# A nanobody against the helices and C-terminal tail of YunG

The nanobody covered a largely helical surface of YunG, a protein from Alphaproteobacteria, and reached toward its C-terminal tail. This surface mixed leucine and phenylalanine side chains with charged and polar ones. All structures were computed, and every statement about binding rests on a prediction for the interface, not a measurement.

Target sequence: MMALALNELEGRLKSAWSVETATTWTRDNPALGQCSVTALVVNDLLGGRILKTRVGPNYHFYNLIDDTRIDLTSSQFGGQIAYEDLPASRDDAFGDTTFKQYQALRRALFLETHSAGCCSFPTLG

Starting nanobody: QVKLEESGGGLVQAGGSLRLSCAASGRTFDIVEYGWFRQTPGKERELVAAIFWANGTTHYADSVKGRFTISRDNAKSTVYLQMNSLKPEDTAVYYCAARDLSPTYSYWGPGTQVTVSS

Computed backbone of the complex, before any changes:
Amino acid sequence: MMALALNELEGRLKSAWSVETATTWTRDNPALGQCSVTALVVNDLLGGRILKTRVGPNYHFYNLIDDTRIDLTSSQFGGQIAYEDLPASRDDAFGDTTFKQYQALRRALFLETHSAGCCSFPTLG
Amino acid sequence: QVKLEESGGGLVQAGGSLRLSCAASGRTFDIVEYGWFRQTPGKERELVAAIFWANGTTHYADSVKGRFTISRDNAKSTVYLQMNSLKPEDTAVYYCAARDLSPTYSYWGPGTQVTVSS
């Protein structure tokens, strides 16, 4: 994925984050608490690896894609953080969120995935 | 753009198995997710199974969980749906679909009929 696709995804993530994707969500800090669920969905969409770093008493999760660090939830912090770039698994990230919150983000990024009945289908192929 | 072609549909007895294939061609580089949908007359299409292309993560409708398996072959740009323990209510036209980062599935195959006799 190119840099333009990441800008588009970041904008859609800001619109998709809610109290259903992390209970710490607020209008003024929509990325707060969203790092693990976001790292999981970014891994789904773009592949690569998940990384982590310690921020205070907690781990902060983000992505490594084509040897580039991608942290789409860094806005939750008031300043720069130190990136340790420690390896993390999807299981590690799921230790920081729930499957229900992950499903909520996936659904919010995309319209309903099981039906196109509210939208027109091509009539001939 | 992206062209999708399903195959493998047909008639099968209840309790039987069937494997659907979806061959993707064209500009598949931007596709992030493939899905299988099904539709019975008079009803809307429903998602059956989906797979994220980059990491192979899957999800399923509750009605098929444990019976159907979606999979991929990256080298062939092909997605499969293995359908086991088939029931008459699985009778439908099955469609392969694909999406890029857009909110909806934008690419659809013409569909393949699956009929499960009791």

Residues were numbered sequentially along each chain, without an antibody numbering scheme. At the start, the binder's V32, F52, A54 and L101 lay against the target's L45 or L46, and its R99 rested on target F110. Binder N55 hydrogen-bonded to target N43 and D44, and binder H59 to target R106. Framework residues F37 and R45 met the tail.

A script chose the mutations, all in the binder. Each candidate was built on and compared with the reference, the best design up to that point.

## CDR2 and CDR3 along the helical face

The first candidate carried T58A/T104E/Y105W, at one CDR2 and two CDR3 positions that had no persistent contact with the target. The modelled interface improved, and this became the reference. The binder shifted, but none of the new side chains found a lasting partner, so their contacts did not explain the gain and no single mutation could be credited.

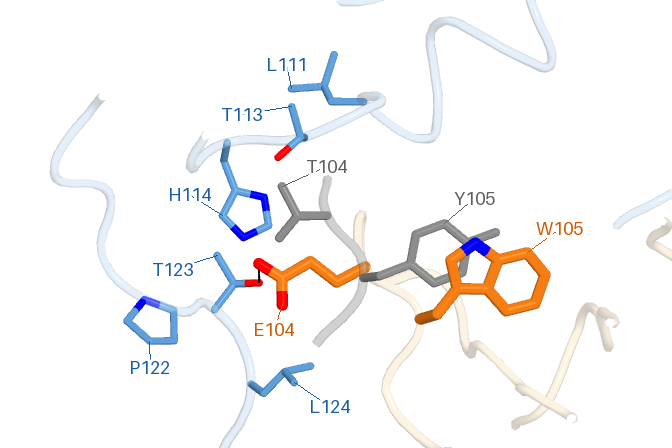
T104E and Y105W, with old side chains in gray, new ones in orange and target residues, including L111, H114 and L124, in blue. Here and below, any dashes link polar atoms that lie close in one sampled model; the text goes by what most predictions agree on, which may be fewer bonds.

N55S/D100Y changed the CDR2 asparagine that hydrogen-bonded to target N43 and D44, along with a CDR3 aspartate that grazed target F110. Predicted binding was greatly reduced. The model could not place the binder reliably. Serine is shorter than asparagine and lacks its amide, so it may have failed to bridge the two polar partners, though the bulky tyrosine could also have been responsible.

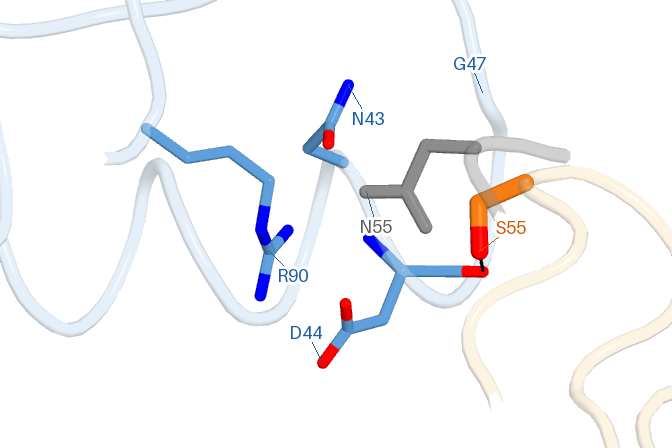
N55S beside target N43, D44, G47 and R90.

In T57Y/S106N, the threonine had lightly touched target D44, R90 and Y102, while the serine had no regular partner. The modelled interface deteriorated sharply, leaving no dependable binding geometry. A tyrosine ring might have crowded the polar patch next to binder N55, but its effect was not separated from that of S106N.

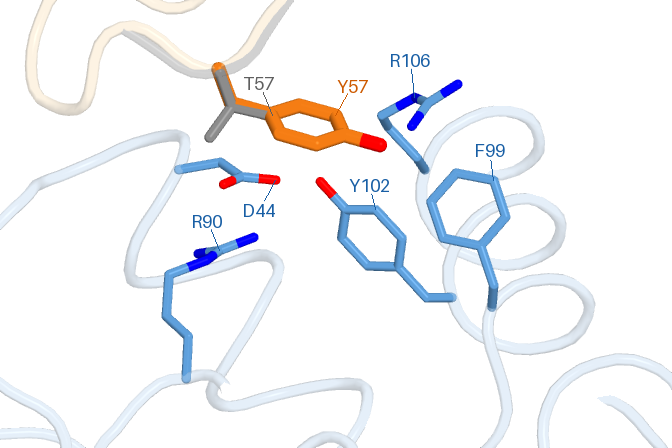
T57Y, overlaid on the reference pose, near target D44, R90, Y102 and R106.

A58T/P103L/E104R restored the original threonine and altered two neighbors in CDR3. Of the three old residues, only P103 touched the target, lying against R12. The result was a large reduction in predicted binding. In a shifted pose, L103 contacted target R12 and L109, and the backbone hydrogen bond to R12 passed from binder L101 to S102. Binder R104 touched target T113 but also came close to R12. Repulsion between these arginines, or loss of proline's rigidity, plausibly outweighed the added packing.

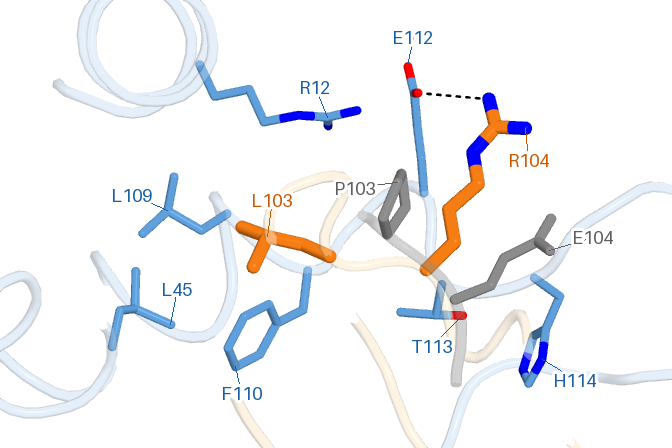
P103L and E104R among target R12, L109, F110 and T113.

F52Q/A54W altered the nonpolar part of CDR2, where F52 lay across target D44, L45 and R106, and A54 met target L46. The modelled interface became much worse. No trustworthy arrangement of the complex emerged. Glutamine would have replaced a broad aromatic face with a flexible polar group, and tryptophan may have been too large for the space beside L46.

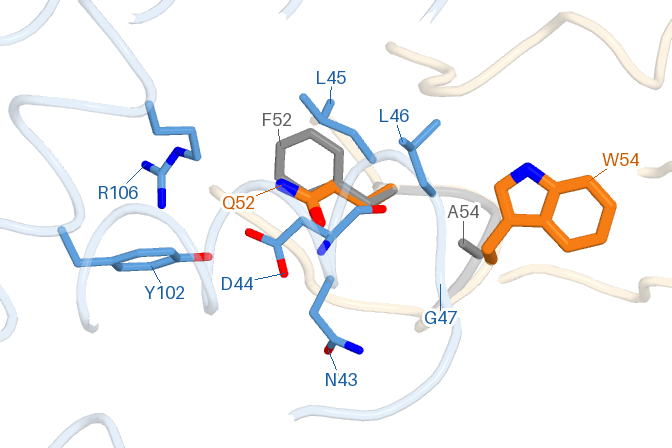
F52Q and A54W, overlaid on the reference pose, with target D44, L45, L46 and R106.

## CDR3 and CDR1 around target F110 and R12

R99S/S106E replaced the arginine resting on target F110 and a serine with no sustained contact. Predicted binding fell steeply, and the binder's position became uncertain. Arginine can lay both its long chain and its flat guanidinium group against an aromatic ring. Serine probably could not reach that far, although the added glutamate may have contributed too.

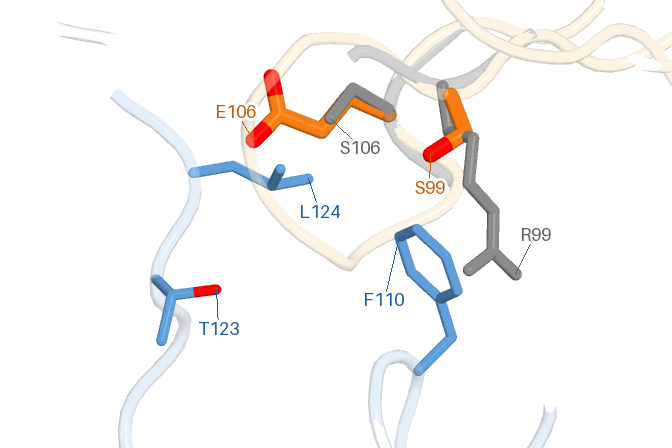
R99S and S106E, overlaid on the reference pose, near target F110, T123 and L124.

E33Q removed the charge from a CDR1 residue that had no consistent contact with YunG. The modelled interface deteriorated greatly. The prediction no longer settled on a pose. This single mutation barely changed side-chain size, and the contacts offered no explanation for so large an effect.

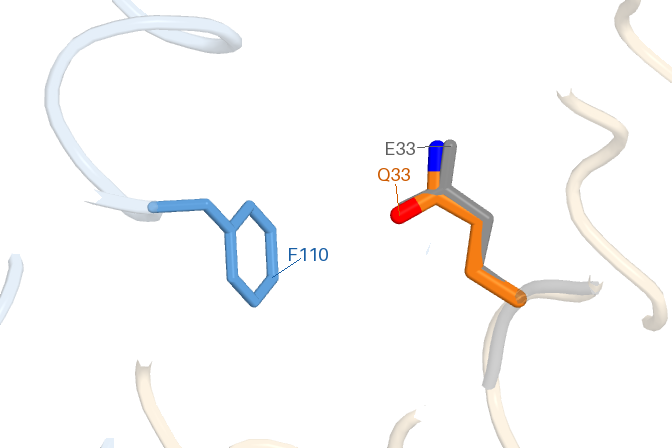
E33Q, overlaid on the reference pose, near target F110.

P103F/S106D returned to the proline against target R12 and the serine without a partner. Predicted binding was reduced. F103 reached broadly across target L9, R12, L45, L109 and F110, while D106 made no lasting contact. As the binder moved, its F52 gained target F110, its H59 stopped lying against target R106, and the backbone bond to R12 again passed from L101 to S102. The ring suited its hydrophobic surroundings, but the rearrangement or the aspartate may have cost more than it supplied.

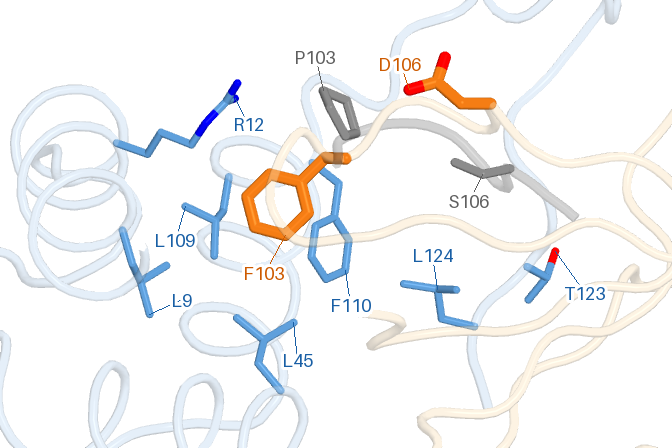
P103F and S106D with target L9, R12, L45, L109 and F110.

R99Y/P103A/S106N changed the CDR3 residues lying on target F110 and R12, together with the same serine. A severe deterioration of the modelled interface followed. The binder could not be positioned with confidence. An aromatic partner for F110 was evidently not enough in this combination, perhaps because alanine also loosened the loop.

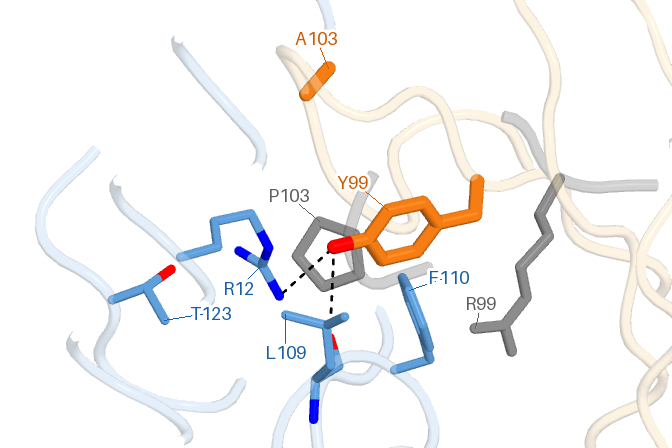
R99Y and P103A near target R12, L109 and F110.

F29S/E33Q combined two CDR1 mutations, neither at a residue in regular contact with the target. Predicted binding was improved, and the pair was carried into the new reference. S29 and Q33 likewise stayed without steady partners. Since E33Q alone had fared far worse on the same reference, F29S made the difference when Q33 was present, although it was never tried alone. An indirect effect on loop shape was possible, but the contacts did not show a cause.

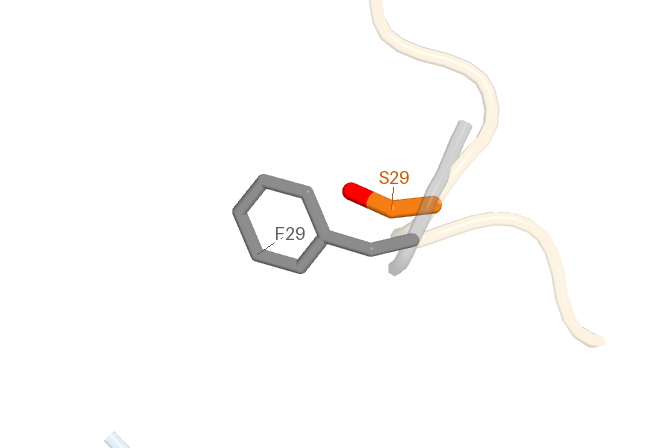
F29S, with no target residue close enough to be drawn.

## The CDR loops and the framework's contact with the tail

S102N changed a CDR3 serine that brushed target R12 and F110. The modelled interface improved, making this candidate the reference. N102 itself only skimmed R12, but the binder moved. Its framework residues F37 and L47 gained contact with target F121, and its E46 with target P122, while binder R99 and P103 lost hydrogen bonds to the backbone of target L111. The benefit probably came from this repositioning against the hydrophobic tail more than from any bond made by the asparagine.

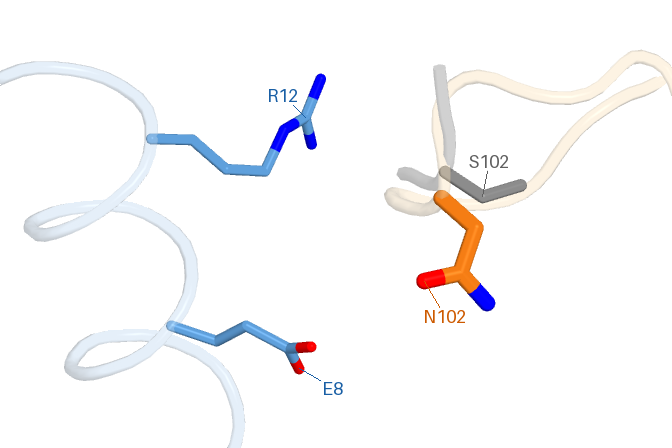
S102N near target E8 and R12.

S29F/T57N/N102S reversed two retained mutations and changed the threonine at the edge of target D44, R90 and Y102. Binder S29 had no partner, and N102 was only marginally touching target R12. Predicted binding dropped a long way, with no reliable placement of the nanobody. The sequence was now the earlier E33Q candidate plus T57N, so the reversions could have accounted for the loss without any harm from N57.

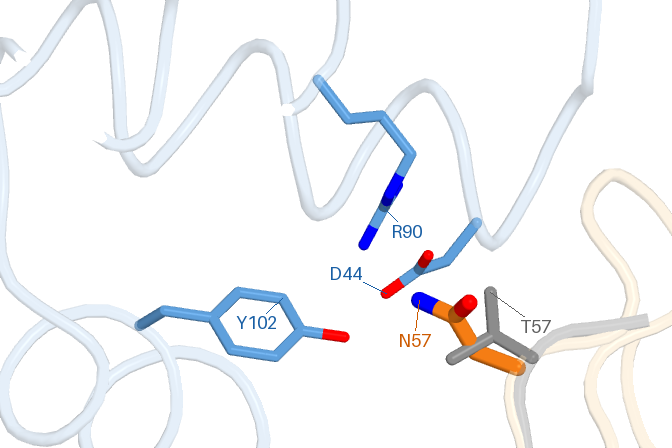
T57N, overlaid on the reference pose, beside target D44, R90 and Y102.

V32I/F52H/P103E touched all three CDRs. V32 had lain against target L45, F52 across target D44, L45, R106 and F110, and P103 against target R12. The modelled interface deteriorated markedly. The complex had no well-defined pose. Histidine, like glutamine before it, may have been too polar to replace F52. Glutamate could in principle have paired with R12, but nothing showed that it did, and the effect of the larger isoleucine remained unknown.

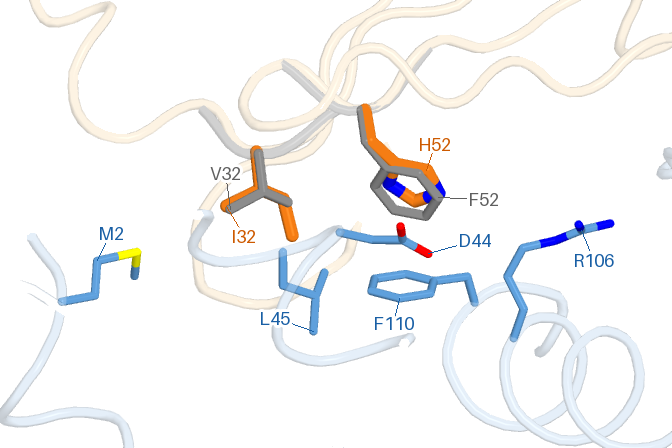
V32I and F52H, overlaid on the reference pose, with target D44, L45, R106 and F110.

A54V/R99G/P103A altered the alanine against target L46, the proline against target R12, and the arginine that by now both rested on target F110 and hydrogen-bonded to its backbone. Predicted binding was much reduced. V54 reached target L45 as well as L46, but G99 lost its hold and A103 only grazed target F110 and E112. The binder shifted, bringing its V32 and Q33 onto F110 while giving up contacts from F37, E46 and H59 to the tail's F121, P122 and G125. Trimming CDR3 may have weakened its support for the pose that engaged the tail.

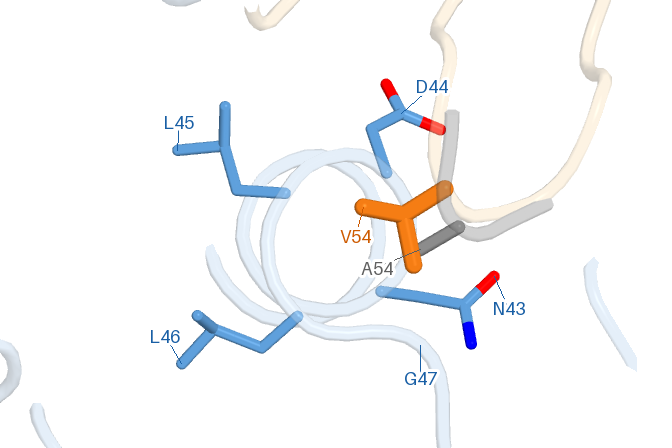
A54V beside target N43, D44, L45 and L46.

R99M/P103T again replaced the CDR3 residues on target F110 and R12. The modelled interface was far poorer, and its geometry could not be established. Methionine offered a long chain for packing but no side-chain hydrogen-bond donor, and threonine lacked proline's backbone constraint. Either loss could have mattered.

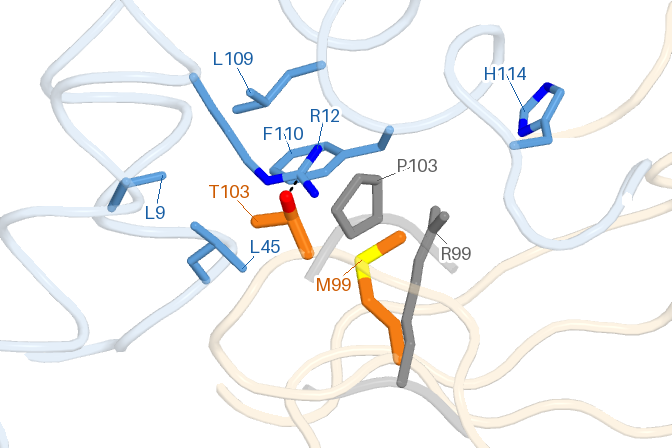
R99M and P103T among target R12, L45, L109 and F110.

## The interface as a whole

The best design was the S102N candidate, which differed from the start by F29S/E33Q/T58A/S102N/T104E/Y105W. Its predicted binding was greatly improved over the starting nanobody, although confidence in the modelled interface was only moderate.

Final nanobody: QVKLEESGGGLVQAGGSLRLSCAASGRTSDIVQYGWFRQTPGKERELVAAIFWANGTAHYADSVKGRFTISRDNAKSTVYLQMNSLKPEDTAVYYCAARDLNPEWSYWGPGTQVTVSS

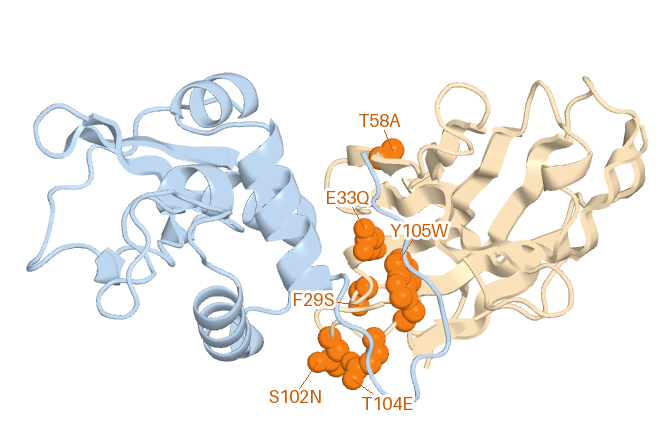
The final complex, with the target in pale blue, the binder in pale orange and side chains that differ from the start as orange spheres.

On the helical face, the predictions favored nonpolar binder side chains over target L45 and L46: V32, aromatic F52, small A54 and L101. Polar partners flanked them, with binder N55 bonding to target N43 and D44, and binder H59 to target Y102 and R106. CDR3 fared best with R99 on target F110 and P103 against target R12.

Along the tail, the favored pose used hydrophobic binder residues F37, L47, W105 and W108 to cover target C119, F121 and L124. Backbone hydrogen bonds joined binder R45 and L47 to target S120, and binder Y60 to target G125. The retained mutations mostly lay outside close contact and probably helped indirectly.

The predictions disfavored polar replacements for F52, shortening N55, enlarging positions 54 or 57, replacing R99 or P103, and adding positive charge near target R12. Each was tried only alongside other mutations, so these were cautions rather than isolated effects. Q33 was favored only with S29, and extra hydrophobic contact did not pay when it came with the loss of existing interactions.